The target was a DUF2380 domain-containing protein from Acetobacteraceae.

Target sequence: MRLTRRTAWLPLLLSAAAPARAATTILVLDPELRDTSGEGETPAQQRRLAMIGEQLRKGLAASGRYSPVDPAPQRARLAAGPAPGTCPSCAAEAAAALGAQLALVTVVHKVSNLILGIHIVMLDAASGEARGAWQADIRGNTDESWRHGIAWLLRHRLLAGPEAGH

Starting minibinder sequence: GLLDEPYKFIEKEVKKGSMLAFIKISQYMKDFLEKLKKKGLGFSDKELLEIYLKLKDYIKKNYPDFYKKYLESP

Predicted complex (target, then binder):
């Protein structure tokens, strides 16, 4: 009885996983209020600023296109200097100091409780130049209106097109 | 009229066609409402909103691609 060993060439199915693209690192600065209504910044508005900052960080991270860096090491420096909304170089320098490629500056401009806008500028950390800018008018000064405006900006602006810087 | 100056500013900046033009127009429209409010002309917040919506409608009608790209909102 001759045992013939058939050497079956089982091709190793090499799944060449495409290399995962590294997410672009971004400093999402704490959002700011520009209040020209004369009311000033209330505790509820301070809470909403923190809420939308976290919403932006979570939304950008969940997209897989951006990797938000921790803003905490730069907060004291930023609080001691000009507001990033009026100082793009300050925002870009903070991002660069954290090793981020981009800075995201968010300003809520309140003219009244009926007239608010969320303004976002994306900056190149190395040059301080704008890579993108977006805006949404929101329908009131409430938690839900601010949350909805940011969700809309994430879906229809920040994440709707090609990644900034590409 | 009241909106002649803002319309001329918007026209000048839109013709530049840059992201910087958008930033300037966005800031200008809200700053214009604040100037009206400070002049003490008696505009209510609702009347200021109507003026703001007229400025947006002007851009939507005359510069629809710019409006769609930069000013369209929820």
């Amino acid at each position: 009885m001759r045992l013939t060993r058939r050497t079956a060439w089982l091709p190793l199915l090499l799944s060449a996983a495409a290399p995962a693209r590294a997410a672009t690192t971004i400093l999402v600065l704490d959002p700011e209020l520009r209040d020209t209504s004369g009311e000033g910044e209330t505790p509820a508005q301070q809470r909403r600023l923190a809420m939308i900052g976290e919403q932006l960080r979570k939304g950008l991270a969940a997209s897989g296109r951006y990797s938000p860096v921790d803003p905490a090491p730069q907060r004291a420096r930023l609080a001691a200097g000009p507001a990033p909304g009026t100082c793009p170089s300050c925002a870009a320098e903070a991002a660069a100091a954290l090793g981020a490629q981009l800075a995201l500056v968010t300003v809520v401009h309140k003219v009244s409780n009926l007239i608010l806008g969320i303004h976002i500028v994306m900056l190149d950390a190395a040059s301080g130049e704008a890579r993108g800018a977006w805006q949404a008018d929101i329908r009131g000064n409430t938690d839900e209106s601010w949350r909805h405006g940011i969700a809309w900006l994430l879906r229809h602006r920040l994440l709707a097109g090609p990644e900034a810087g590409h | 009229g009241l909106l002649d100056e803002p319309y001329k500013f918007i026209e000048k900046e839109v013709k530049k066609g840059s992201m910087l033009a958008f930033i300037k127009i966005s800031q200008y429209m809200k700053d214009f409402l604040e100037k009206l409010k400070k002049k003490g002309l008696g505009f209510s917040d609702k009347e200021l909103l109507e003026i703001y919506l007229k400025l947006k409608d002007y851009i939507k009608k005359n510069y629809p691609d710019f409006y769609k790209k930069y000013l369209e909102s929820p």

All structures and binding effects described here, however plausible, were computed rather than measured.

## Round 1: positions 34 and 56

With binder Glu34 changed to Asp and Lys56 to His, predicted binding was essentially unchanged from the starting design, which remained the baseline. In helix 2, the shorter Asp34 still lay against target Thr36 but no longer hydrogen-bonded to it. In helix 3, His56 formed a hydrogen bond to target Asp137 in place of the lysine's salt bridge. New contacts from binder Ile23 and Ser26 to target His119 may have offset these losses.

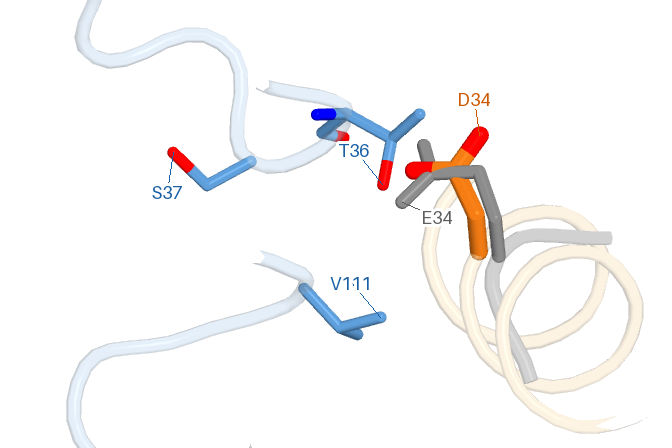
Glu34 to Asp, with the old side chain in gray, the new one in orange, and target Thr36, Ser37 and Val111 in blue. Here and below, any dashes link polar atoms that lie close in one sampled model; the text follows the consensus of the predictions, so the two can differ.

## Round 2: positions 26 and 30

Ser26 to Ala and Lys30 to Gln, both in helix 2, made computed binding deteriorate against the baseline, and neither was kept. Lys30 had rested on target His109 and Val111 and paired with Asp137. Gln30 kept the His109 contact and hydrogen-bonded to target His119, but lost Val111 and the salt bridge. Position 26 only grazed the target in either form. The losses at position 30 offered a likely explanation, although the replacements were not tested separately.

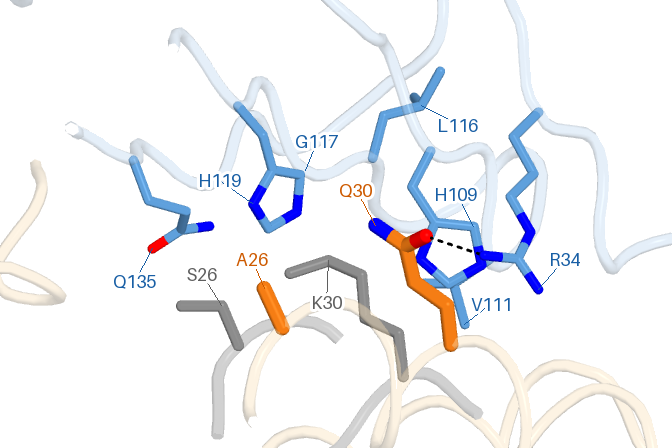
Ser26 to Ala and Lys30 to Gln, among target residues including His109, Val111, His119 and Gln135.

## Round 3: position 34

The Glu34 to Ala variant, set against the baseline, was predicted to be a stronger binder and became the new baseline. Alanine stayed in contact with target Thr36 without the glutamate's hydrogen bond. Elsewhere, binder Ser26 gained a hydrogen bond to target His119, while binder Lys37 and Lys68 each lost one to the target. These contacts did not readily explain the gain. Possibly alanine's helix preference helped, or the carboxylate had cost more to desolvate than its hydrogen bond repaid.

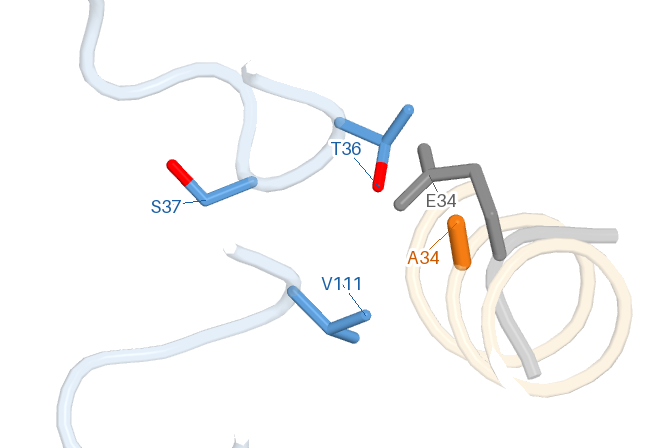
Glu34 to Ala, beside target Thr36, Ser37 and Val111.

## Round 4: position 73

According to the model, Ser73 to Trp probably impaired recognition of the target, and the baseline stood. In the binder's C-terminal loop, serine had fitted against target Ala136 and Asp137 and hydrogen-bonded to the Asp137 backbone. Tryptophan still touched Asp137 but lost the rest, and the neighbouring binder Pro74 lost contact with target His148. The indole was perhaps too bulky for the tail to lie close along this target strand.

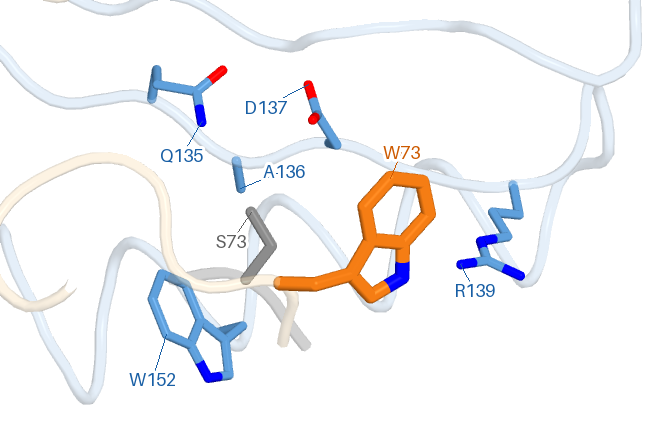
Ser73 to Trp, near target Ala136, Asp137, Arg139 and Trp152.

## Round 5: position 34

For Ala34 to Asn, the prediction was of binding unchanged relative to the baseline, so alanine stayed. Asparagine exchanged simple packing against target Thr36 for a hydrogen bond to it. Since this neutral amide matched alanine, whereas aspartate in the paired replacement of round 1 had only matched glutamate, removal of negative charge seemed a better explanation for round 3 than helix preference.

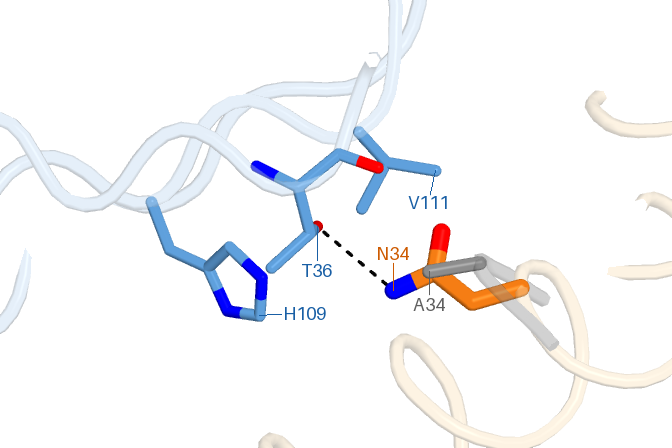
Ala34 to Asn, with target Thr36, His109 and Val111.

## Round 6: position 73

After Ser73 to Asn, modelled binding held steady against the baseline, and serine was retained. Asparagine preserved the contacts with target Ala136 and Asp137, including the hydrogen bond to the backbone, and also reached target Trp152. Together with round 4, this suggested that the site suited a compact polar residue able to keep that bond.

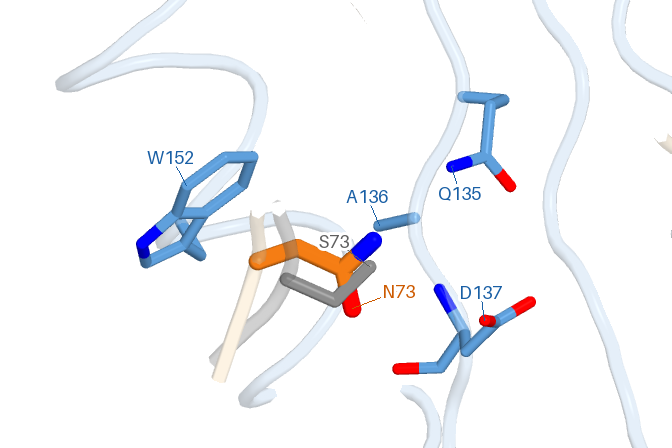
Ser73 to Asn, alongside target Gln135, Ala136, Asp137 and Trp152.

## Round 7: positions 30 and 33

The variant combining Lys30 to Phe with Leu33 to Ile was a stronger predicted binder than the baseline, and both replacements were carried forward. Phe30 gave up the salt bridge to target Asp137 but kept His109 and Val111 and spread across Ile115, Leu116, Gly117 and His119. A turn further along helix 2, position 33 shifted its contact from target Ile115 to Val111.

Because glycine has no side chain, target Gly117 plausibly left room for a flat ring to settle on these strands and bury nonpolar surface. The gain nevertheless belonged to the pair, as neither replacement was made alone.

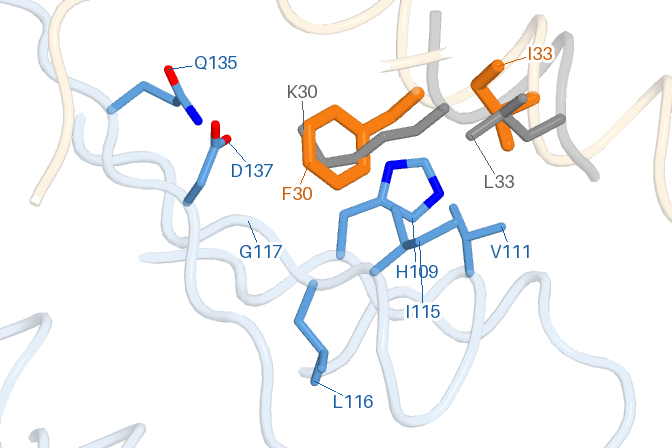
Lys30 to Phe and Leu33 to Ile, with target residues including His109, Val111, Ile115, Gly117 and Asp137.

## Round 8: positions 19 and 27

In the model, Met19 to Ile with Gln27 to Asn probably left recognition of the target intact, and neither entered the baseline. From its loop, Met19 had lain along target Ala130 through Ala133, whereas the shorter, branched isoleucine touched only Ala130 and Gly132. Binder Ile23 gained a contact with target Val121, perhaps in compensation. In helix 2, Gln27 had had no consistent partner on the target, and Asn27 merely brushed its His119.

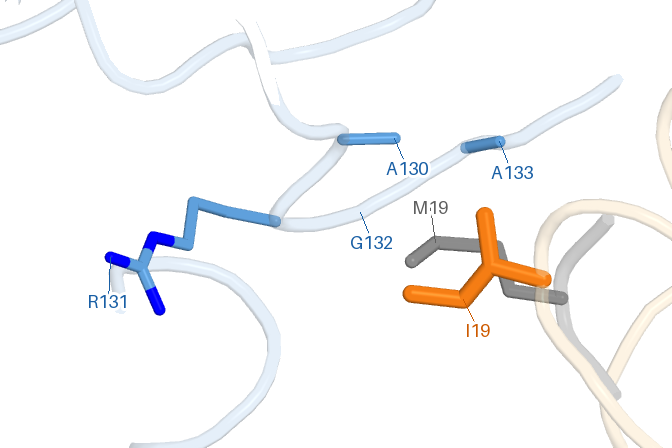
Met19 to Ile, next to target Ala130, Arg131, Gly132 and Ala133.

## Round 9: positions 30 and 49

Phe30 to Tyr and Leu49 to Asp left predicted binding about level with the baseline and were not adopted. Tyr30 kept the ring's packing except against target Val111, and added hydrogen bonds to target Asp137, Arg139 and the Leu116 backbone. In helix 3, Asp49 retained the leucine's contact with target Ile115 and formed a salt bridge to Arg139. The cost of stripping water from these polar groups, along with the lost hydrogen bond between binder Ser26 and target His119, may have cancelled any benefit.

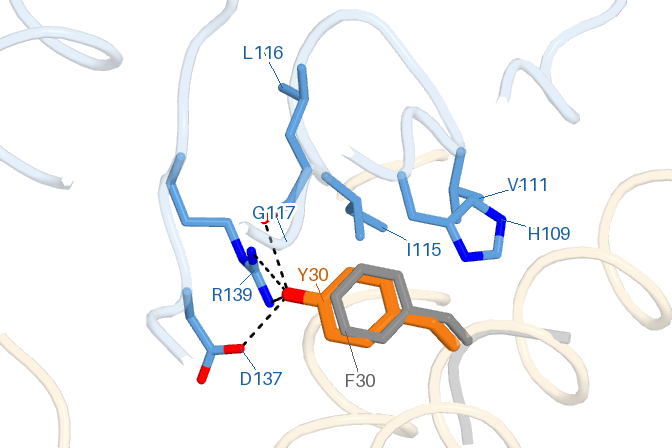
Phe30 to Tyr, amid target residues including Val111, Leu116, Asp137 and Arg139.

## Round 10: position 19

With Met19 to Ile alone, computed binding held steady against the baseline, which kept methionine. Isoleucine this time touched target Ala130, Arg131 and Gly132 but again missed Ala133, and binder Ile23 again reached target Val121. It therefore seemed unlikely that round 8 had concealed two opposing effects.

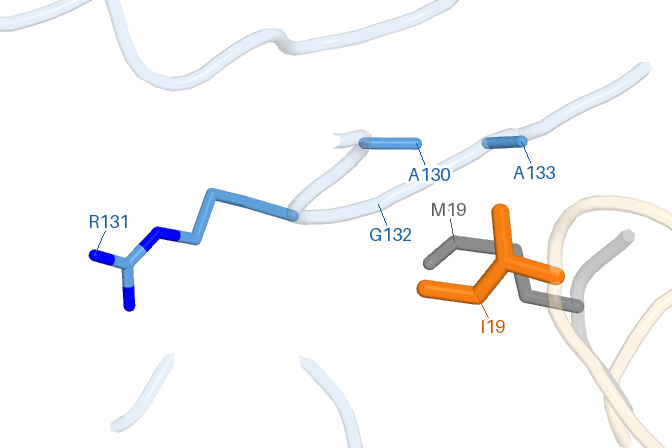
Met19 to Ile as a single replacement, with target Ala130 through Ala133.

## Round 11: position 33

Set against the baseline, the Ile33 to Phe variant was predicted to be a far weaker binder and was discarded. Phenylalanine touched target Val111, as isoleucine had, but binder Phe30 and Ala34 both lost their contacts with that valine. The larger ring may have crowded a tightly shared patch and disturbed how helix 2 sat on the target.

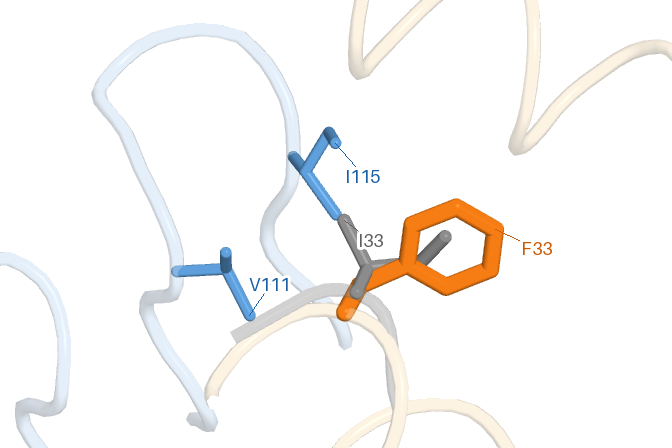
Ile33 to Phe, beside target Val111 and Ile115.

## Round 12: position 22

According to the model, Phe22 to His probably enhanced recognition of the target, and this variant became the baseline. In helix 2, phenylalanine had covered target Ala133, Trp134 and Gln135. The smaller histidine touched only Ala133 but hydrogen-bonded to its backbone. Binder Ile23 took up the Trp134 and Gln135 contacts and added target His119, while binder Met19 lost target Gly132 and Ala133. A polar ring may have suited the strand's available backbone while leaving its neighbour room to pack.

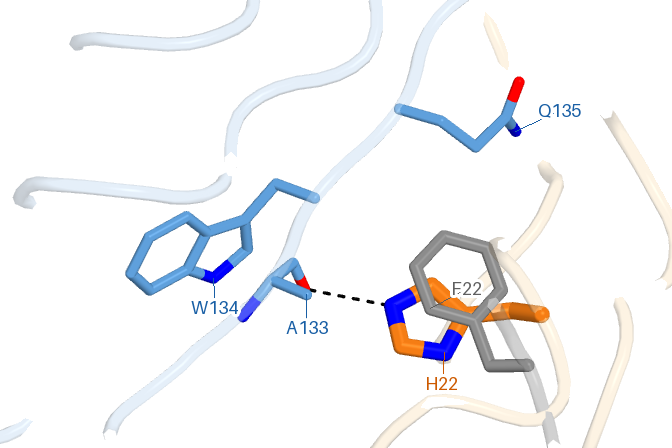
Phe22 to His, against target Ala133, Trp134 and Gln135.

## Round 13: position 46

For Lys46 to Ile, predicted binding was unchanged relative to the baseline, and lysine stayed. Both side chains made only glancing contact with Leu114 in a target loop. This helix 3 position was apparently too peripheral for added hydrophobicity to matter.

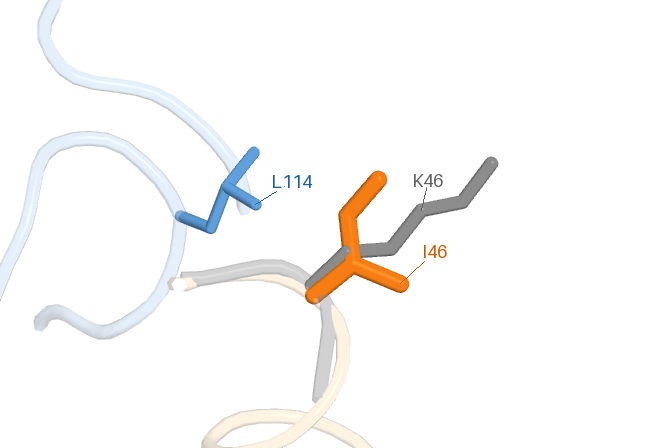
Lys46 to Ile, near target Leu114.

## Round 14: position 72

Following Glu72 to Gln, modelled binding held at the baseline level, and the replacement was dropped. Both residues hydrogen-bonded to target Arg157 through the backbone of the binder's loop, which probably explained why removing the side chain's charge made little difference.

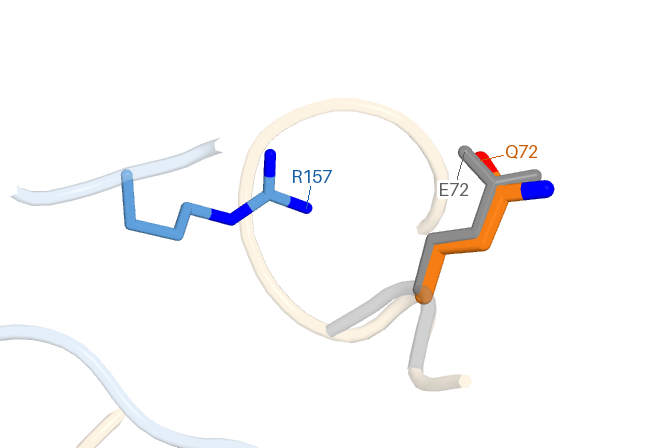
Glu72 to Gln, with target Arg157.

## Round 15: position 23

The Ile23 to Leu variant was predicted to bind about as well as the baseline and was not carried forward. Leucine kept the contacts with target His119 and Ala133 but lost Trp134 and Gln135. Either aliphatic isomer appeared adequate here, which cautioned against attributing the gain in round 12 to isoleucine's extra packing.

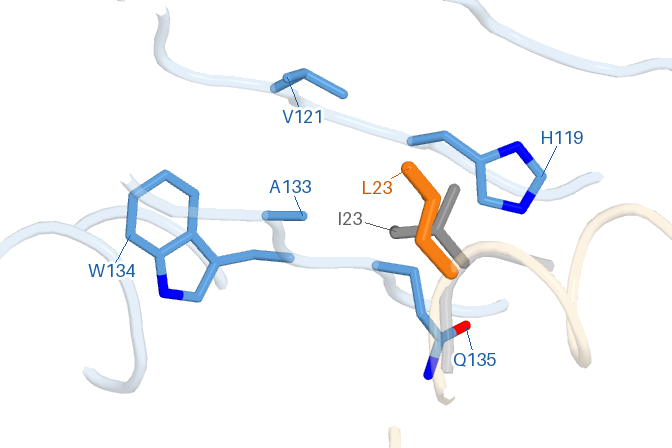
Ile23 to Leu, among target His119, Val121, Ala133, Trp134 and Gln135.

## Round 16: position 19

In the model, Met19 to Trp probably left recognition of the target intact, and the baseline was retained. Tryptophan preserved methionine's contacts with target Ala130 and Arg131 and added Gly132. Tolerance of both isoleucine and tryptophan suggested that this loop position faced an open surface with little demand for a particular shape.

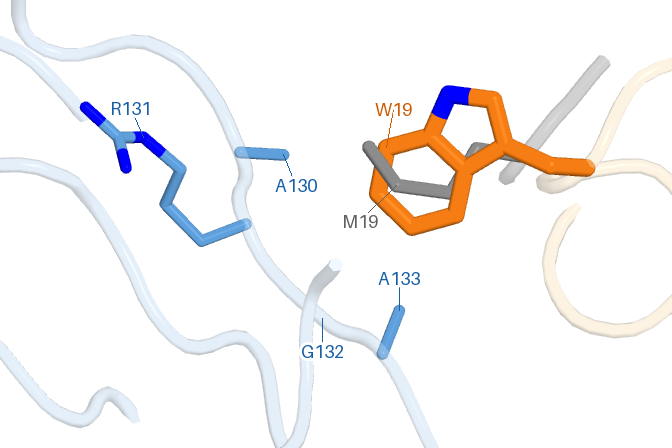
Met19 to Trp, alongside target Ala130, Arg131, Gly132 and Ala133.

## The resulting design and the target's preferences

The best design overall came from round 12. It carried Phe22 to His, Lys30 to Phe, Leu33 to Ile and Glu34 to Ala, and was predicted to bind far better than the starting design, through a confidently modelled interface.

Final sequence: GLLDEPYKFIEKEVKKGSMLAHIKISQYMFDFIAKLKKKGLGFSDKELLEIYLKLKDYIKKNYPDFYKKYLESP

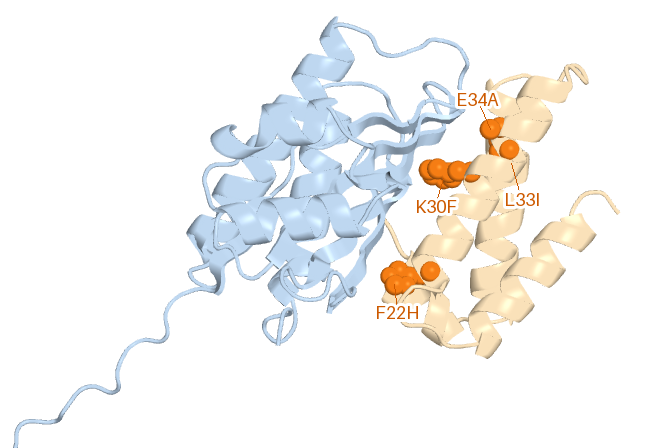
The final complex, with the target in pale blue, the binder in pale orange, and the side chains that differ from the start as orange spheres.

The predictions favoured a binder whose helix 2 fitted closely against the target's strands. On that helix they favoured histidine at position 22 to engage the backbone of target Ala133, an aliphatic residue at 23, an aromatic ring at 30 over target Gly117 together with isoleucine at 33 against Val111, and a small, uncharged residue at 34. Around these, binder Ser26 hydrogen-bonded to target His119, binder Asp31 paired with target Arg34, and binder Tyr52 and Lys56 engaged target Asp137, although none was tested alone. In the tail, a compact polar residue at 73 maintained the hydrogen bond to the target backbone.

Binder positions 19, 27, 46 and 72 accepted the replacements tried without benefit, and extra polar bonds from positions 30 and 49 brought no net gain. The predictions argued against glutamate at 34, alanine at 26 combined with glutamine at 30, tryptophan at 73 and, most strongly, phenylalanine at 33.